# A nanobody against a strand edge of a carboxypeptidase-like protein

A leucine marks this site on a carboxypeptidase-like protein from Marinilabiliaceae. It sits at the start of a strand, where two loops of the starting nanobody, CDR2 and CDR3, met. Every structure and binding effect described here was computed, and none was measured in a laboratory.

Target sequence, possibly a single domain of the protein: MKTFVLSIALVTFSFINTFAGTENPGEPAAVNTCISGIIIDQNTGEALTGVEVKLNGSETKTYTDFDGKFVFNQVKPGKYSVEANIISYQPIVRSVSVNPNELHALNLQLNNVGEE

Starting nanobody: QVQLVESGGGLVQAGGSLKVSCAASGRTLIIYPFAWFRQAPGKEREFVSGITQVGITKYADSVKGRFTISRDNTKNTVSLQMDSLKPEDTAVYYCAATDESIVRLPREEYLEYWGQGTQVTVSS

Predicted starting complex, target first:
Amino acid sequence: MKTFVLSIALVTFSFINTFAGTENPGEPAAVNTCISGIIIDQNTGEALTGVEVKLNGSETKTYTDFDGKFVFNQVKPGKYSVEANIISYQPIVRSVSVNPNELHALNLQLNNVGEE
Amino acid sequence: QVQLVESGGGLVQAGGSLKVSCAASGRTLIIYPFAWFRQAPGKEREFVSGITQVGITKYADSVKGRFTISRDNTKNTVSLQMDSLKPEDTAVYYCAATDESIVRLPREEYLEYWGQGTQVTVSS
Repeated sequence: MKTFVLSIALVTFSFINTFAGTENPGEPAAVNTCISGIIIDQNTGEALTGVEVKLNGSETKTYTDFDGKFVFNQVKPGKYSVEANIISYQPIVRSVSVNPNELHALNLQLNNVGEE
Repeated sequence: QVQLVESGGGLVQAGGSLKVSCAASGRTLIIYPFAWFRQAPGKEREFVSGITQVGITKYADSVKGRFTISRDNTKNTVSLQMDSLKPEDTAVYYCAATDESIVRLPREEYLEYWGQGTQVTVSS
């Protein structure tokens, strides 16, 4: 009786689980970029509260505060249109190129020319 | 329309502190973003710090953690507190502002109003 040897090669793939949430030293965190500004009445210089500000390309919106200030946080680099709209004022649209290493500040002046 | 006047420059020892200020005249509105630039002899003018109308700030990497920009809208001034000064901080410091509808700092493009500058000298 000749004994034959069966060689069973078990190839096990071990996937190393990588835990999320641990950052390597020396890699920068994701940079938050923002678009901010102030909205005033062009003729009176008065701050306009409650102006709807839309950021096209990210489908986000916000509203100006009592001082006419607005902020969009966590804006990814790219080209956007900023649209400001409030009743009794002509809407304004401004194009802005957003870059991670820049501050983006808008001075928006609305004209009260609506027929409302 | 707007005039900008820097003050507070001078001679200081390395490791010391100095505060420079920029007063805006001809307008009292708070709509202006402001920036500080500096120029050392034989070098290009470089961005130091900026502040938006909403108080968001930016610093050049070379000054981050040592310099602090602030604004006082009641006095229509912008200040730069400079701590832990080094000889390489020696320069003429300029403030700049604009009323353009879109402002991108640190870019100088369309910064319309510039002061005449204040000398800061840091001795070793």

Residues are numbered sequentially along each chain, without an antibody numbering scheme, which makes that leucine the target's Leu103. At the outset, binder Ser101, Val103 and Leu105 in CDR3 made backbone hydrogen bonds with target Asn107, Ala105 and Leu103, respectively. CDR2 covered Leu103 and the neighboring strands, while CDR1 touched the target's Ile38. Each variant carried one substitution in the binder and was compared with the best design so far.

## Around the target's Leu103

Applied to the starting design, L105Y was predicted to disfavor binding strongly. Like the leucine, the tyrosine packed on target Leu103 and kept the backbone hydrogen bond to it. Binder Ile56 gained contact with Leu103 and binder Arg104 bonded to the backbone of target Ser97, while CDR1's Ile31 lost target Ile38. These exchanges hardly explain so large a penalty, though a bulky ring with a polar tip may fit this nonpolar spot poorly.

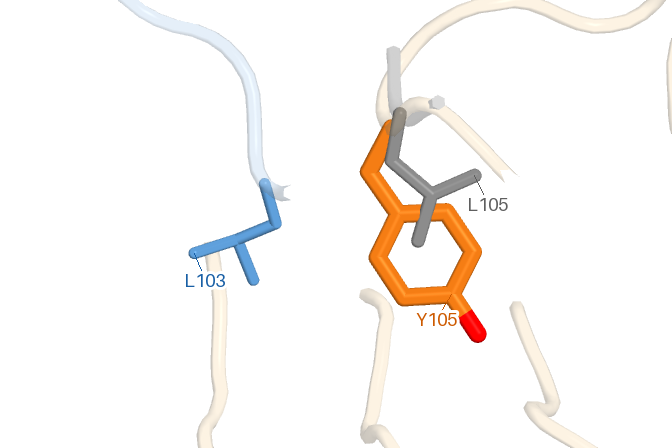
L105Y beside target Leu103, with the old side chain in gray, the new one in orange and target residues in blue. Throughout, dashed lines are the polar contacts of just the one model drawn; only those that persist from model to model count as bonds in the text.

If L105N were made instead, binding would probably be severely compromised. The model could not place this variant reliably, so there were no new contacts to read. Asparagine is close to leucine in size, which suggests that polarity is unwelcome here even without added bulk.

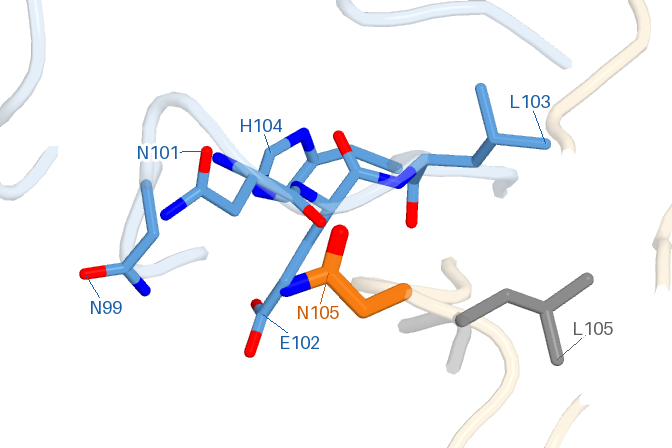
L105N laid onto the earlier design's pose, near target Asn99, Asn101, Glu102, Leu103 and His104.

T57S, in CDR2, likely made the binder neither tighter nor looser. Threonine and serine both only grazed target Leu103, so the missing methyl group presumably did little at the interface. The starting design was retained.

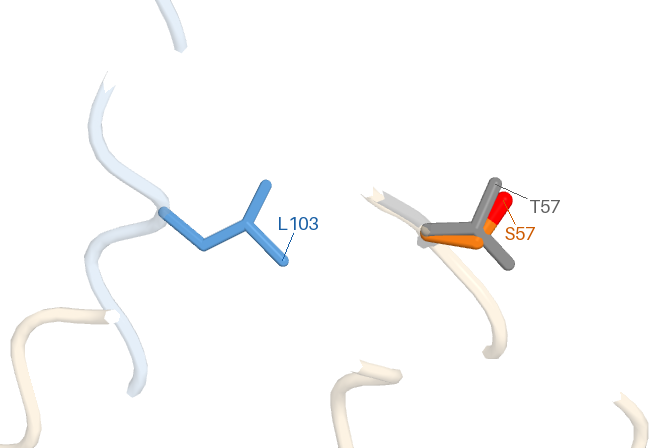
T57S near target Leu103.

## CDR3 along the target strand

Carrying T98R, the binder was impaired in predicted binding. Thr98 had lain just within reach of target Asn107, and the arginine found no stable partner on the target. Binder Gln53 and the backbone of binder Glu100 both lost their hydrogen bonds to Asn107. The long, charged side chain may have disturbed the base of CDR3.

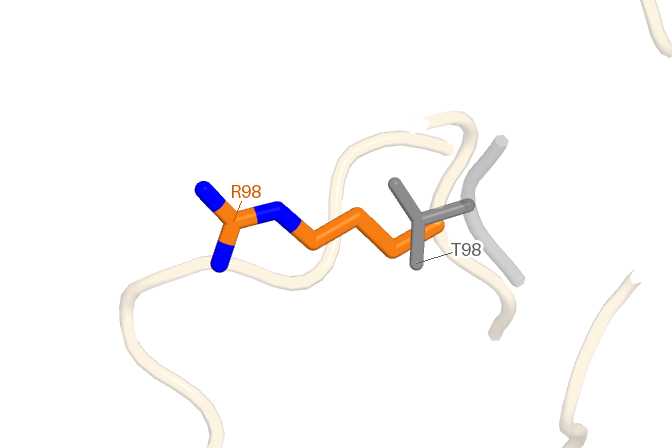
T98R, with no target residue close enough to be drawn.

With S101F, the binder was expected to bind about as before. The backbone hydrogen bond to target Asn107 survived, and the ring added packing on target Arg94, Val96 and Leu108. Binder Ile102 also reached target Leu106, and binder Arg104 bonded to the backbone of target Ser97. However, target Glu102 lost its salt bridge with Arg104 and its contact with binder Pro106. Gains and losses apparently cancelled, and the substitution was not kept.

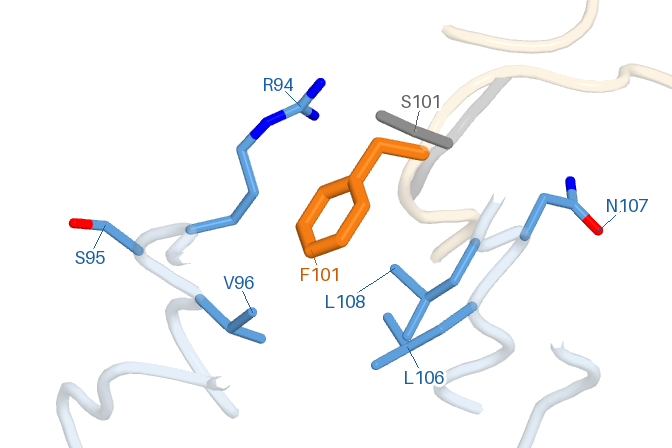
S101F among target Arg94, Val96, Leu106, Asn107 and Leu108.

## CDR2 and the face beside Leu103

Predicted binding after G50L was reduced. The glycine had scarcely reached target Leu103, whereas the leucine packed against it, and binder Ile56 and Ile102 gained contacts with target Leu103 and Leu106, respectively. But binder Thr52 lost both Leu103 and Ala105 of the target, and binder Leu105 lost its packing on Leu103. The new side chain seems to have crowded out its neighbors.

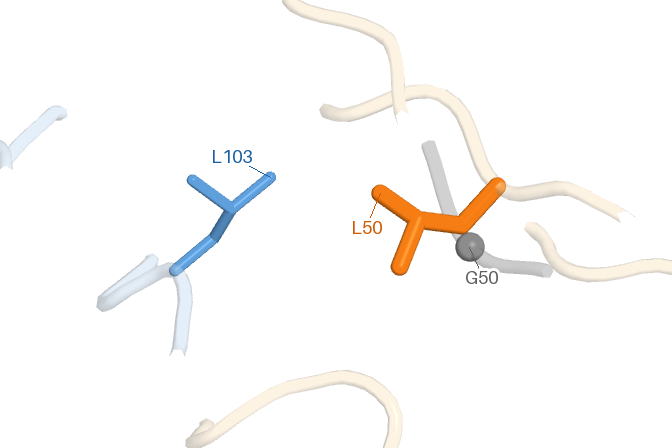
G50L against target Leu103.

At the same position, G50T was predicted to favor binding. Like glycine, threonine only brushed target Leu103. Binder Ile56 now packed on that leucine and binder Ile102 on target Arg94 and Leu106, although binder Leu105 lost its packing on Leu103 and binder Pro106 left target Glu102. The benefit was probably indirect: a small branched residue may support the loops without displacing Thr52 from Leu103, as leucine did. This became the best design so far, and Thr50 was carried forward.

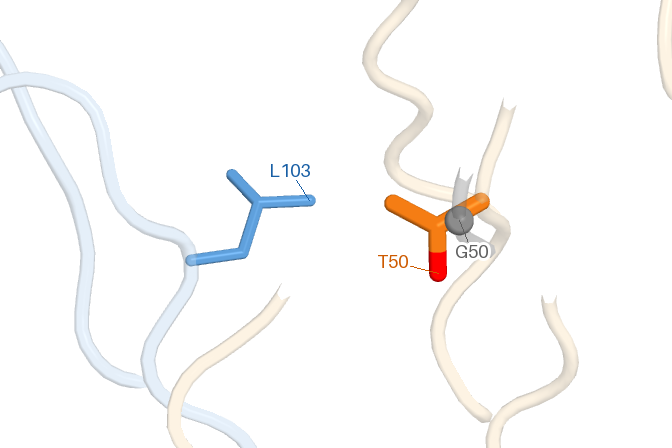
G50T near target Leu103.

If V54Y were added to that design, binding would probably be weakened. Val54 rested on target Ser36, Lys69 and Val71. Tyrosine kept those contacts and added target Phe70, and the backbone of binder Gln53 gained a hydrogen bond to Lys69, but binder Ile30 lost target Ile38. The larger ring may have shifted the binder at CDR1's expense.

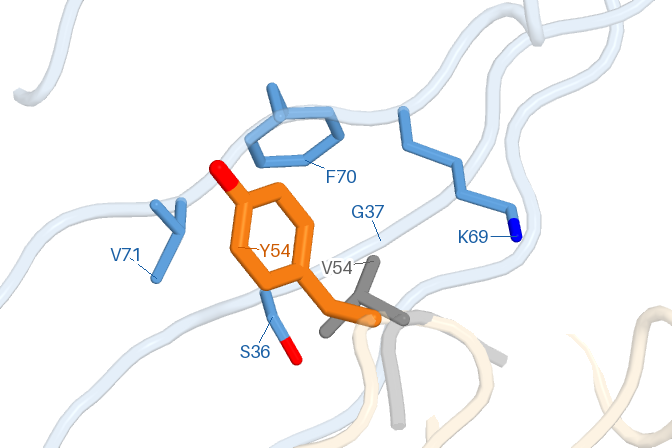
V54Y over target Ser36, Lys69, Phe70 and Val71.

## Where CDR2 and CDR3 meet

L105Y, now on the Thr50 background, likely made a far looser binder. The backbone hydrogen bond to target Leu103 persisted, but binder Ile102 lost target Arg94, and the salt bridge from binder Arg104 to target Glu102 broke. Leu105 no longer packed on Leu103 in this background, so its side chain may matter chiefly for holding CDR3 in shape.

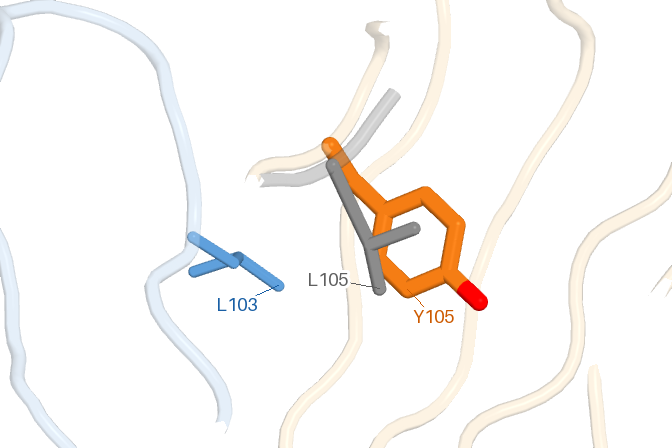
L105Y on the Thr50 background, beside target Leu103.

Carrying V103Y, the binder was computed to bind less well than the best design so far. The tyrosine kept the valine's backbone hydrogen bond to target Ala105 and added packing on target Leu103. Meanwhile, binder Leu105 lost its backbone bond to Leu103, binder Ile102 lost target Arg94, and binder Arg107 lost target Glu102. Making room for the ring plausibly loosened the pairing along the strand.

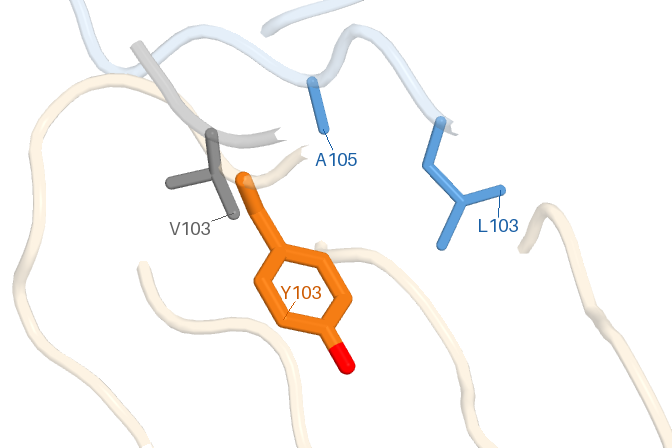
V103Y beside target Leu103 and Ala105.

With T52S, the binder was expected to bind less readily. Serine still packed on target Leu103, and binder Lys58 gained contacts with target Asn101 and Glu102, but binder Ile102 came away from target Leu106. Unlike the methyl group at position 57, this one seems to count, perhaps by filling space between the loops and the target.

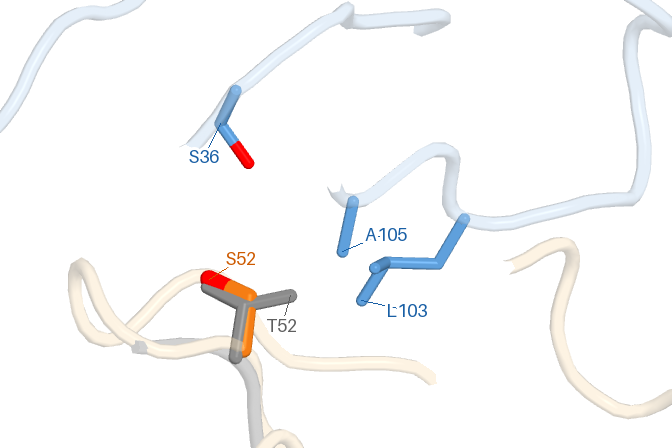
T52S near target Ser36, Leu103 and Ala105.

Modelled binding after L105F was reduced. The backbone bond to target Leu103 held, and binder Pro33 gained contact with target Ala105. Binder Thr52 lost Leu103, binder Ile102 lost target Arg94, and binder Arg104 lost its salt bridge to target Glu102. The penalty was smaller than with tyrosine, suggesting that the ring is costly in itself and the hydroxyl adds to the cost.

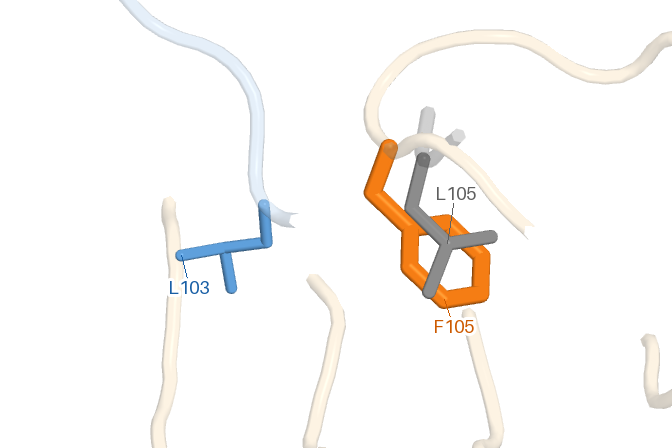
L105F beside target Leu103.

## The flanking strands and Asn107

Applied to the best design so far, V54P was predicted to disfavor binding heavily. Proline touched the same target residues as valine: Ser36, Lys69 and Val71. Binder Pro33 gained target Ala105, while the salt bridge between binder Arg104 and target Glu102 was lost. The local contacts do not account for the size of the drop. Proline restricts the backbone and lacks an amide hydrogen, so it may have strained the CDR2 turn.

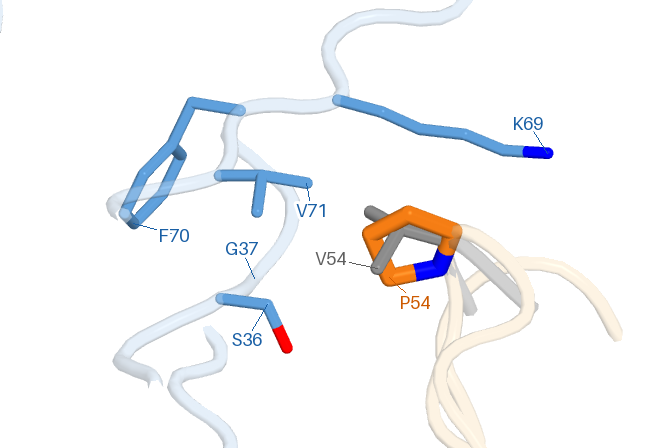
V54P over target Ser36, Lys69 and Val71.

If I102V were made, binding would probably be improved. Valine packed on target Arg94, Val96 and Leu106, just as isoleucine had, so the contacts leave the gain unexplained. One carbon fewer may simply let CDR3 settle more comfortably on this largely nonpolar patch. Val102 was carried forward with Thr50 in the new best design so far.

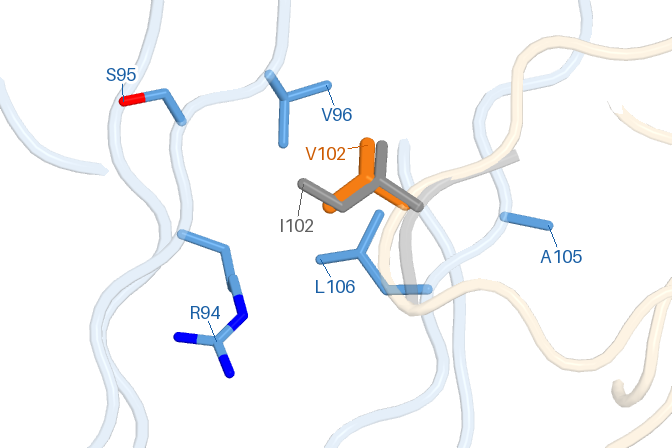
I102V against target Arg94, Val96 and Leu106.

D99G likely made a looser binder than that design. Glycine preserved the hydrogen bond from this position's backbone to target Asn107, but binder Ser101 lost its side-chain bond to the Asn107 backbone. The aspartate may help organize this stretch of CDR3, which glycine would leave more flexible.

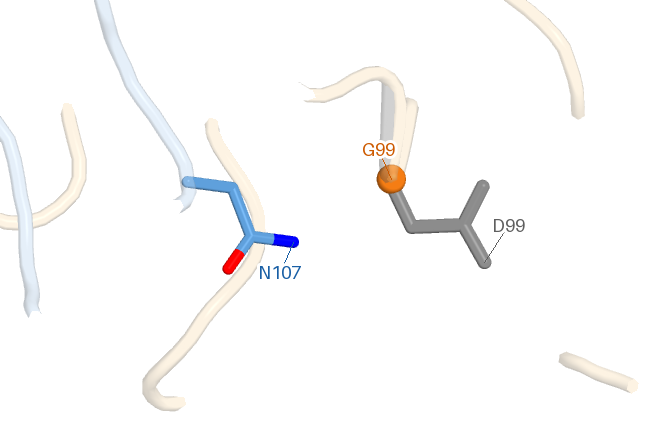
D99G near target Asn107.

Carrying L105Y alongside Thr50 and Val102, the binder was greatly impaired in predicted binding. The backbone bond to target Leu103 remained, and the backbone of binder Gln53 gained a hydrogen bond to target Lys69. Binder Ile30, Ile31 and Thr52 lost target Ile38, Asn107 and Leu103, respectively. The contacts lost differed between backgrounds while the penalty stayed large, which points to a poor fit of the tyrosine itself.

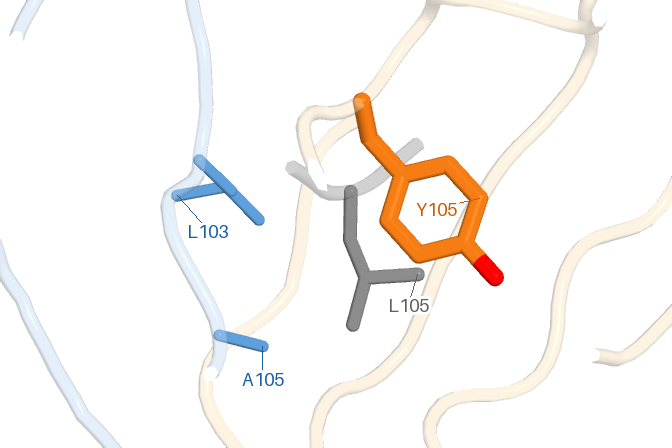
L105Y on the background with Thr50 and Val102, near target Leu103 and Ala105.

## The whole interface

The best design overall was G50T + I102V. It was predicted to bind far better than the starting nanobody, and its interface was modelled with confidence.

Final sequence: QVQLVESGGGLVQAGGSLKVSCAASGRTLIIYPFAWFRQAPGKEREFVSTITQVGITKYADSVKGRFTISRDNTKNTVSLQMDSLKPEDTAVYYCAATDESVVRLPREEYLEYWGQGTQVTVSS

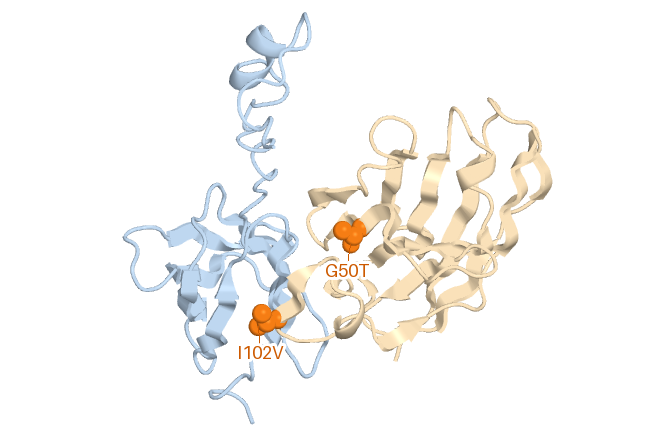
The final complex, with the target in pale blue, the binder in pale orange and the side chains changed by G50T + I102V as orange spheres.

The predictions favor a binder whose CDR3 pairs with the target strand, through backbone bonds from binder positions 101, 103 and 105 to target Asn107, Ala105 and Leu103. Compact aliphatic side chains suit this stretch: valine at binder 102, against target Arg94, Val96 and Leu106, valine at 103 and leucine at 105. Aspartate at binder 99 and threonine at 98 are worth keeping, whereas 101 accepts serine or phenylalanine.

In CDR2, the predictions favor threonine at 50 and 52 beside target Leu103, and valine at 54 on target Ser36, Lys69 and Val71. Position 57 takes serine or threonine. Other modelled contacts were never varied directly. Binder Ile56 and Lys58 cover Leu103, binder Ile30, Ile31 and Gln53 pack on target Ile38, and binder Arg104 and Arg107 form salt bridges with target Glu102.

The substitutions most clearly to avoid are tyrosine or asparagine at binder 105 and proline at 54. Phenylalanine at 105, tyrosine at 54 or 103, leucine at 50, serine at 52, arginine at 98 and glycine at 99 are also predicted to weaken binding. Across this site, the predictions favor modest side chains that preserve the strand pairing over larger ones that add contacts of their own.